# Designing a minibinder for the exposed hydrophobic face of NEDD8

The ubiquitin-like protein NEDD8, here from leotiomyceta, presents a shallow hydrophobic surface bordered by basic side chains and an extended C-terminal tail. A binder has to shield that surface from water while accommodating the charges and backbone groups around it. All structures and binding outcomes described here were computed, and none was measured experimentally.

Target sequence: MLIKVRTLTGKEIELDIESDYKVSQIKEKVEEKEGIPPVQQRLIYGGKQMVDDKTASEYQLEGGATLHLVLALRGGC

Starting binder, with 76 residues and three helices: GSEEDEELEEFLELFKENLEYLLKREKGGGKPEEIFEKVKENFTDIYLEMNGSDSPEIERKVEEKAEEVFEEVVNQ

Here is the predicted structure of the unmutated complex.
Amino acid sequence: MLIKVRTLTGKEIELDIESDYKVSQIKEKVEEKEGIPPVQQRLIYGGKQMVDDKTASEYQLEGGATLHLVLALRGGC
Amino acid sequence: GSEEDEELEEFLELFKENLEYLLKREKGGGKPEEIFEKVKENFTDIYLEMNGSDSPEIERKVEEKAEEVFEEVVNQ
Repeated sequence: MLIKVRTLTGKEIELDIESDYKVSQIKEKVEEKEGIPPVQQRLIYGGKQMVDDKTASEYQLEGGATLHLVLALRGGC
Repeated sequence: GSEEDEELEEFLELFKENLEYLLKREKGGGKPEEIFEKVKENFTDIYLEMNGSDSPEIERKVEEKAEEVFEEVVNQ
């Protein structure tokens, strides 16, 4: 399915994912396109921050969904 | 009480970190004001989605605080 990840500058990144993809895998694809490490990424969908170990199907992602990308640069270490 | 204010402050810290990062990354390629406006718009949209709100009052409060953060970043 094709989804979009909207960056903070309004740039939209189109990703081709499967419903069994984990959020961490989505973040890896974002890294390939934007150069941002997954550990610094926060993906938000439906007003909820997505958790790395959950899958796209668990968040009910469908083709045409738009995720919001923000950076979590504050290291709680 | 102030649960919205506390959540907004946490969100504004994230906004500040993202703004500083993008200003540094976009050095030489973008103007600070243009980067601020884009980041503000996106963060405001995200905050409203997370709060399940389309209230103009909340939107205005977020944008006012975001502008304060921008001034802090550029004056530092």

Initially, binder helix 1 followed the target from V70 to R74, helix 2 covered target I44 and H68, and both met the loop carrying target L8 and T9. Each variant was made from the best design so far, called the reference, and compared with it. All substitutions were in the binder.

## Variant 1

E17Y replaced a helix 1 glutamate that lay against target L73 and R74 and hydrogen-bonded to the R74 backbone. D45E lengthened a helix 2 residue with no steady contact. The pair was predicted to be neutral and was not kept. Y17 touched target L71, A72 and L73, while E45 met target H68 and formed a salt bridge with R6. Losses may have offset these gains, including the bridge from binder E13 to target R74.

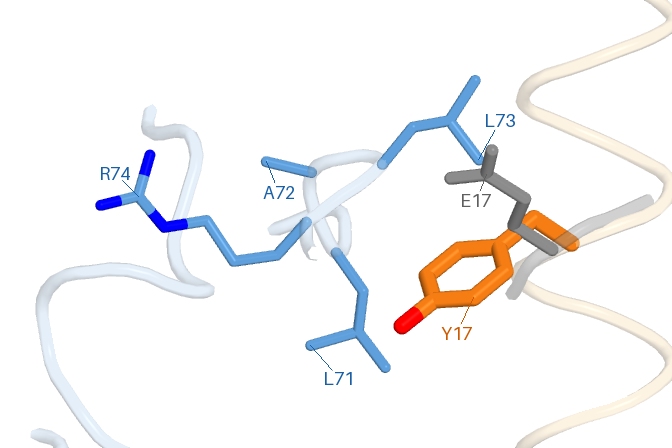
E17Y beside target L71 to R74, with the old side chain gray, the new one orange and target residues blue. The close-ups each come from a single predicted structure, whose polar contacts are dashed; the description keeps to bonds found in a majority of the models.

## Variant 2

E17Q, N18W and M50F changed both interface helices. Binder E17 had touched the target's tail, N18 had contacted target L8 and L71 and hydrogen-bonded to the L71 backbone, and M50 had covered target I44 and G47. Computed binding went down, so the reference stayed. The complex could not be modelled reliably, but tryptophan may have been too bulky to replace asparagine against the backbone.

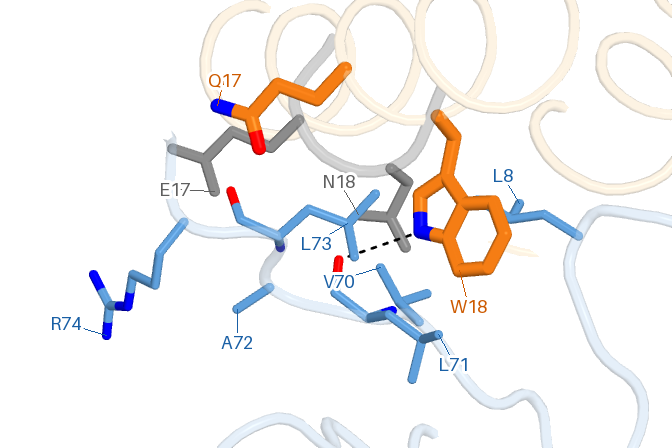
N18W and E17Q near target L8 and V70 to R74.

## Variant 3

I46L reshaped a helix 2 side chain resting on target I44 and H68, while E33R reversed a charge outside the interface. The predicted effect was negligible, and neither was retained. Leucine reached the same partners, suggesting that either aliphatic shape fitted. Binder E13 lost its salt bridge to target R74.

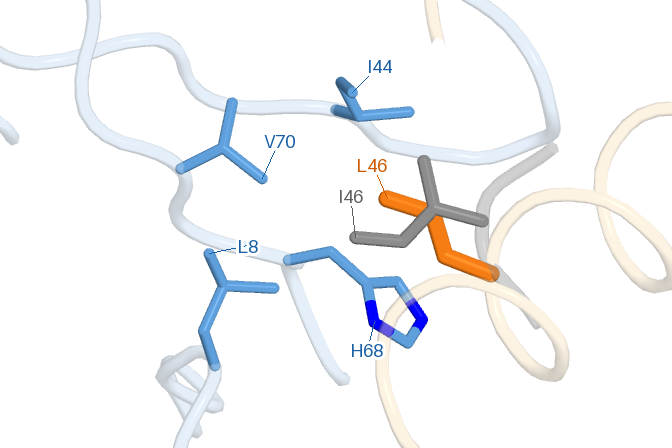
I46L with target L8, I44, H68 and V70.

## Variant 4

L14M, N42W and E49N altered three contact positions. Binder L14 had touched target V70 and A72, N42 had hydrogen-bonded to target R6 and the L8 backbone, and E49 to target H68. The set was predicted to be deleterious and was dropped. No dependable binding geometry emerged; crowding of the target's L8 loop by tryptophan was one possible cause.

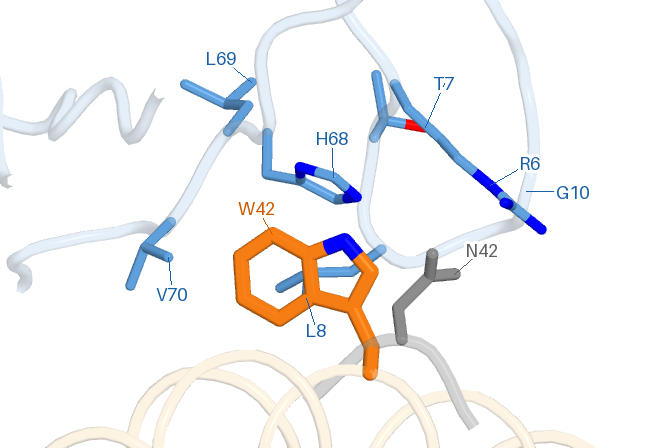
N42W among target R6, T7, L8 and H68.

## Variant 5

L22Y replaced a helix 1 leucine touching target T9, and F43M a helix 2 phenylalanine touching target L8. Computed binding went up, making this the reference. Both contacts survived, while Y22 also reached target L71 and M43 reached target V70. The longer ring and the flexible methionine probably covered more hydrophobic surface, although their contributions could not be separated.

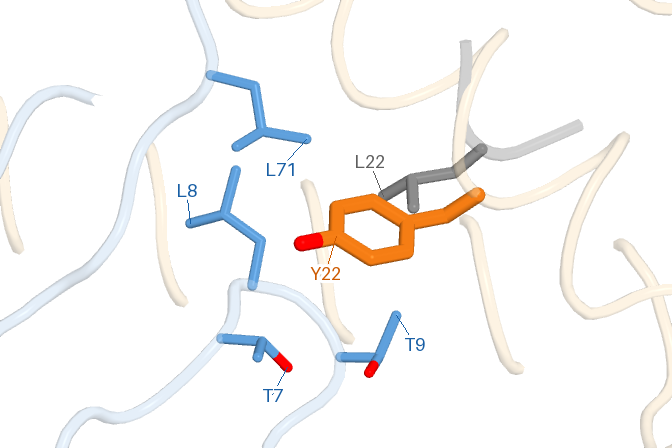
L22Y beside target T7, L8, T9 and L71.

## Variant 6

N18Q and N42F replaced the asparagines bonded to the backbone of target L71 and L8, respectively. Y22L removed the ring on target T9 and L71, and M50L changed the residue over target I44 and G47. The predicted effect was strongly negative, and the reference stood. With no trustworthy model of the complex, disrupted backbone bonds and lost tyrosine packing remained only plausible explanations.

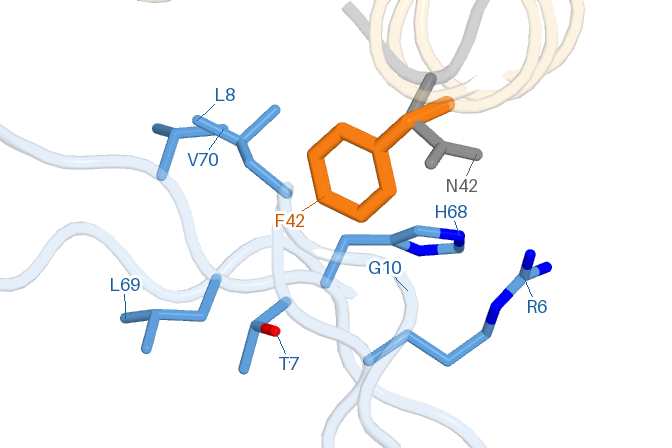
N42F near target R6, T7, L8 and H68.

## Variant 7

I46L returned at the contact with target I44 and H68, accompanied by G1S and S53I at loop positions without steady contacts. The combination was predicted to be beneficial and became the reference. L46 kept the same partners, binder M43 left target V70, and binder R25 approached the like-charged target K11. These contacts did not explain the gain.

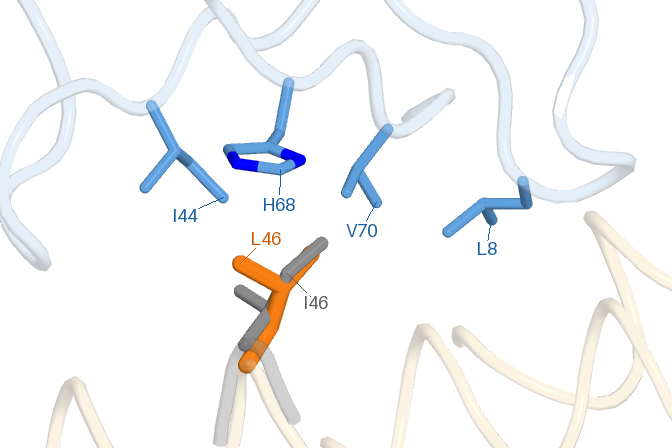
I46L against target I44 and H68, with L8 and V70 nearby.

## Variant 8

Y21D replaced a helix 1 ring spanning target I36, L71 and L73. On helix 2, K38R changed a contact with target T9, E49D one with G47, and M50E those with I44 and G47. Computed binding fell sharply, and the variant was discarded. The binder could not be placed with confidence. The likely cost was putting carboxylates, which are hard to strip of water, against two hydrophobic patches.

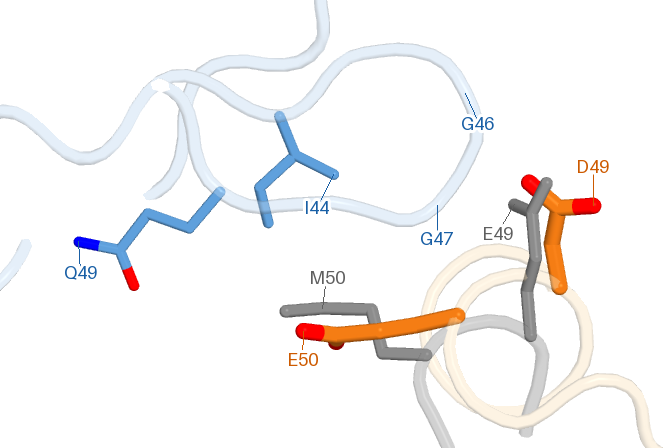
M50E and E49D near target I44, G46, G47 and Q49.

## Variant 9

L14I, E17K, Y22Q and K38R came together. Binder L14 had touched target V70, and E17 had bonded to target R74 and the L73 backbone. Binder Y22 had covered target L8, T9 and L71, and K38 had met target T9. The set was predicted to be strongly deleterious and was not adopted.

I14 touched target V70 and L73, and R38 still met T9. However, K17 only grazed the tail, Q22 retained just target T9, and binder Y21 lost target L73. Charge reversal near target R74 and loss of the ring probably both contributed.

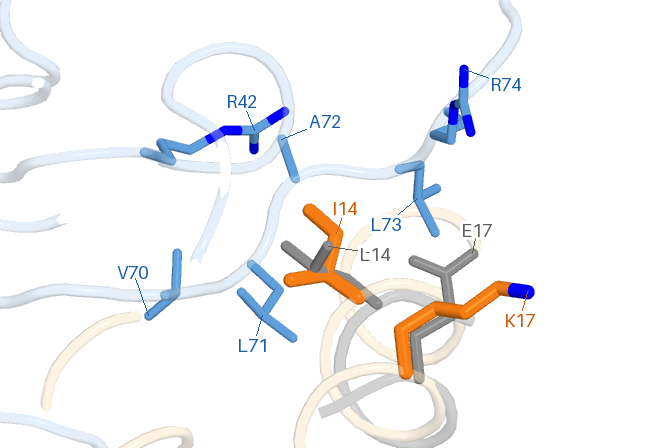
L14I and E17K alongside target R42 and V70 to R74.

## Variant 10

L14V shortened the side chain on target V70, and V39T added a hydroxyl to a helix 2 contact with target L8. The predicted effect was negative, leaving the reference in place. V14 made only glancing contacts, while T39 stayed on L8. Binder Y22 lost target L8, though M43 regained target V70. Valine may have lacked reach, and threonine may have been too polar for its neighbor.

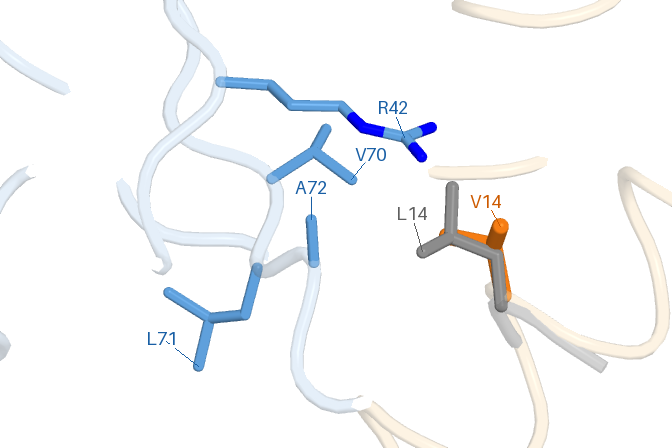
L14V facing target R42, V70, L71 and A72.

## Variant 11

L14V, at the target V70 contact, was paired with N18A, which removed the amide lying on target L8 and L71 and bonded to the L71 backbone. Computed binding went down steeply, and the pair was rejected. Both smaller residues scarcely reached the target, and binder E17 lost its hydrogen bond to the target L73 backbone. Comparison with variant 10 suggested that N18 helped secure the tail.

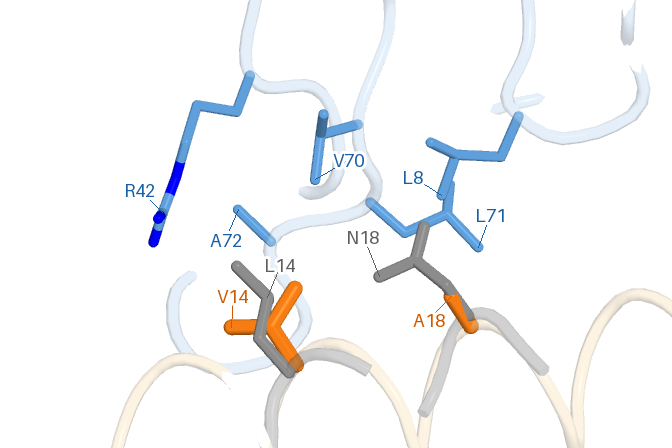
L14V and N18A with target L8, R42, V70 and L71.

## Variant 12

N42A removed a side chain that touched target L8 and hydrogen-bonded to its backbone. K16R, E20R and G30A changed residues without steady contacts. The predicted effect was positive, and all four entered the reference. A42 still touched L8, while binder Y22 lost target L71. The hydrogen bond thus appeared dispensable. Alanine's small size and helix preference may have helped, but no substitution was isolated.

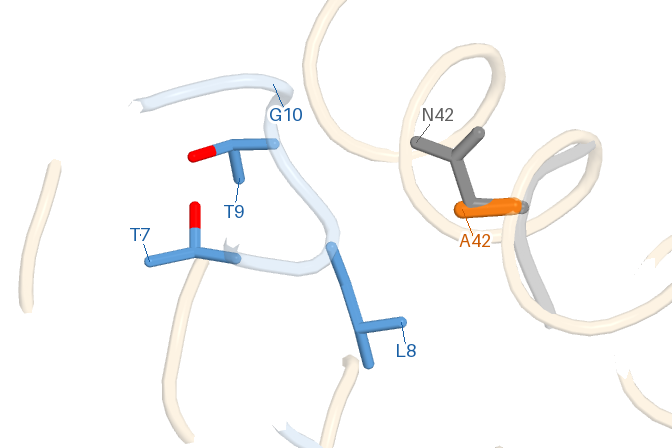
N42A beside target T7, L8, T9 and G10.

## Variant 13

E17Q neutralized the glutamate bonded to target R74 and the L73 backbone, while V62I and V74I enlarged noncontacting helix 3 residues. Computed binding held about level, so the reference remained. Q17 lost the salt bridge but kept the backbone hydrogen bond and lay against L73, suggesting that a negative charge was optional here.

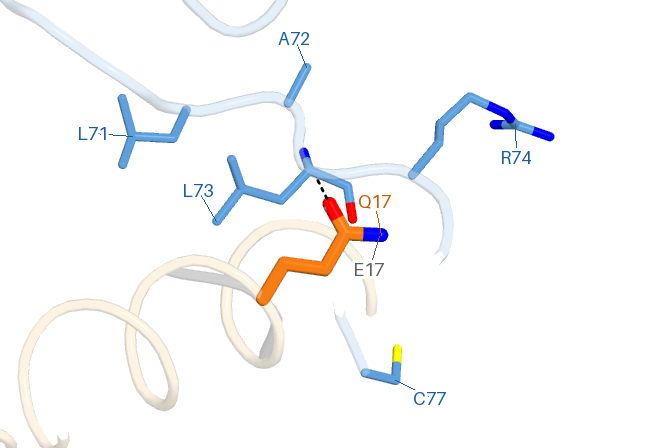
E17Q with target L71 to R74 and C77.

## Variant 14

E17Q again altered the contact with target L73 and R74, now with E63K outside the interface on helix 3. The pair was predicted to be neutral and was set aside. Q17 behaved as before, binder L14 shifted from target V70 to A72, and binder Y22 gained target T7. The preserved backbone bond may explain why glutamine was tolerated here, whereas lysine had accompanied a large predicted loss.

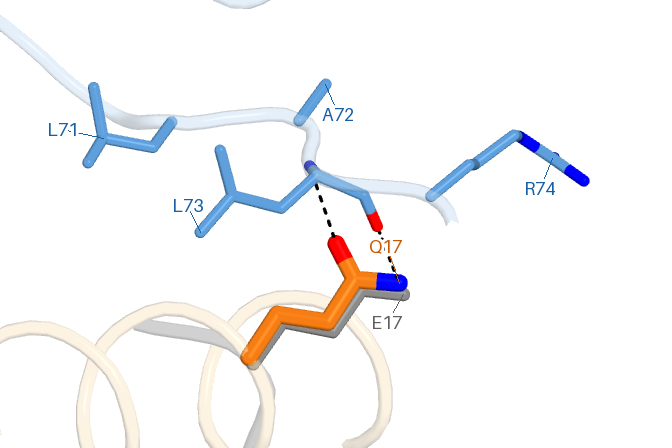
E17Q beside target L71, A72, L73 and R74.

## Variant 15

F11W in helix 1 and A66M in helix 3 enlarged two residues with no steady target contact. Computed binding rose, and this became the reference. W11 only brushed target I44, while binder L14 gained target A72. Such small interface changes left the cause uncertain, though better packing within the binder was possible.

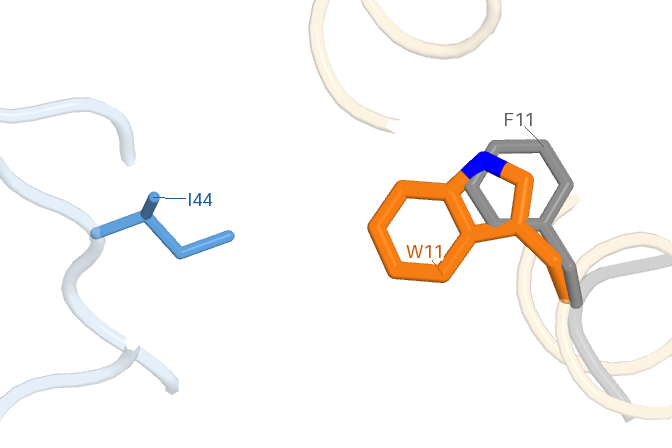
F11W near target I44.

## Variant 16

Y47F in helix 2, with K65R and V74I in helix 3, made conservative changes to residues lacking steady contacts. The predicted effect was neutral, and none was carried forward. The new side chains did not engage the target either, which probably explained the outcome.

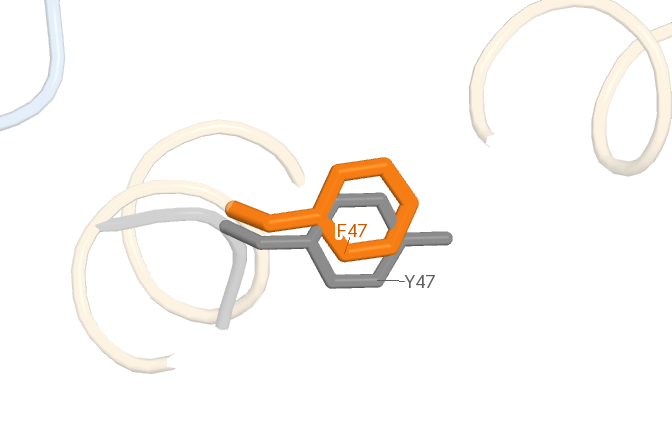
Y47F, with no target residue close enough to be drawn.

## Variant 17

R20K changed a positive residue near target R74, and K38Q neutralized one resting on target T9. Computed binding hardly moved, and the reference was retained. K20 had no steady contact, while Q38 still met T9, suggesting that this contact did not depend on charge.

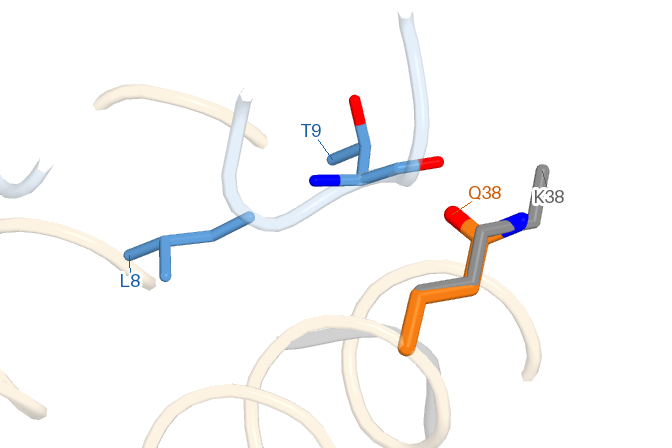
K38Q next to target L8 and T9.

## Variant 18

R25Y replaced a helix 1 arginine that sat near target K11 and formed a salt bridge and backbone hydrogen bond with target E34. M50G removed the side chain over target I44 and G47. Together they were predicted to be neutral and were not kept. Y25 made no steady contact, and G50 only skimmed target G47 and K48. New packing and a hydrogen bond between binder E26 and target T9 may have compensated.

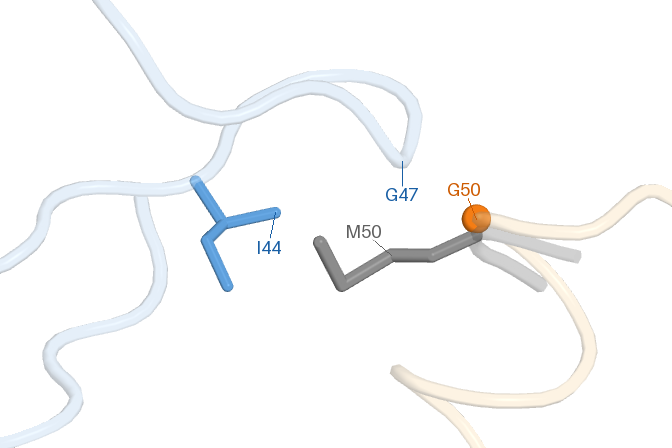
M50G beside target I44 and G47.

## What this target wants from a binder

The best design was variant 15, which accumulated the substitutions of variants 5, 7, 12 and 15. Its computed binding was far better than that of the starting design, and its interface was modelled with confidence.

Final sequence: SSEEDEELEEWLELFRENLRYYLKREKGGAKPEEIFEKVKEAMTDLYLEMNGIDSPEIERKVEEKMEEVFEEVVNQ

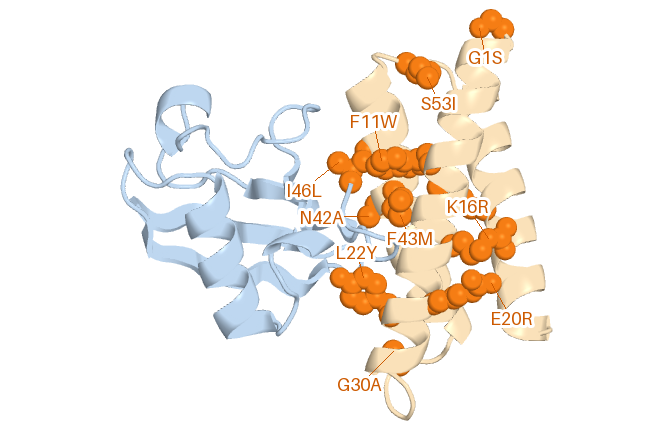
The final complex, with the target pale blue, the binder pale orange and side chains that differ from the start as orange spheres.

Because substitutions came in groups, preferences at single positions are inferences. On binder helix 1, the predictions favor leucine at 14 against target V70 and A72, tyrosine at 21 over target I36, L71 and L73, and tyrosine at 22 over target L8, T9 and L71. They also favor hydrogen bonds to the tail's backbone, from asparagine at 18 and glutamate or glutamine at 17.

On helix 2, they favor surrounding target L8 with nonpolar V39, small A42 and flexible M43, and placing leucine or isoleucine at 46 over target I44 and H68. The charge at binder position 38 and the contacts of R25 and M50 appeared more negotiable. The predictions argue against shortening binder residues 14 and 18, bulky rings at 18 or 42, a positive charge at 17, and acidic side chains at 21 or 50, where they would face hydrophobic surface.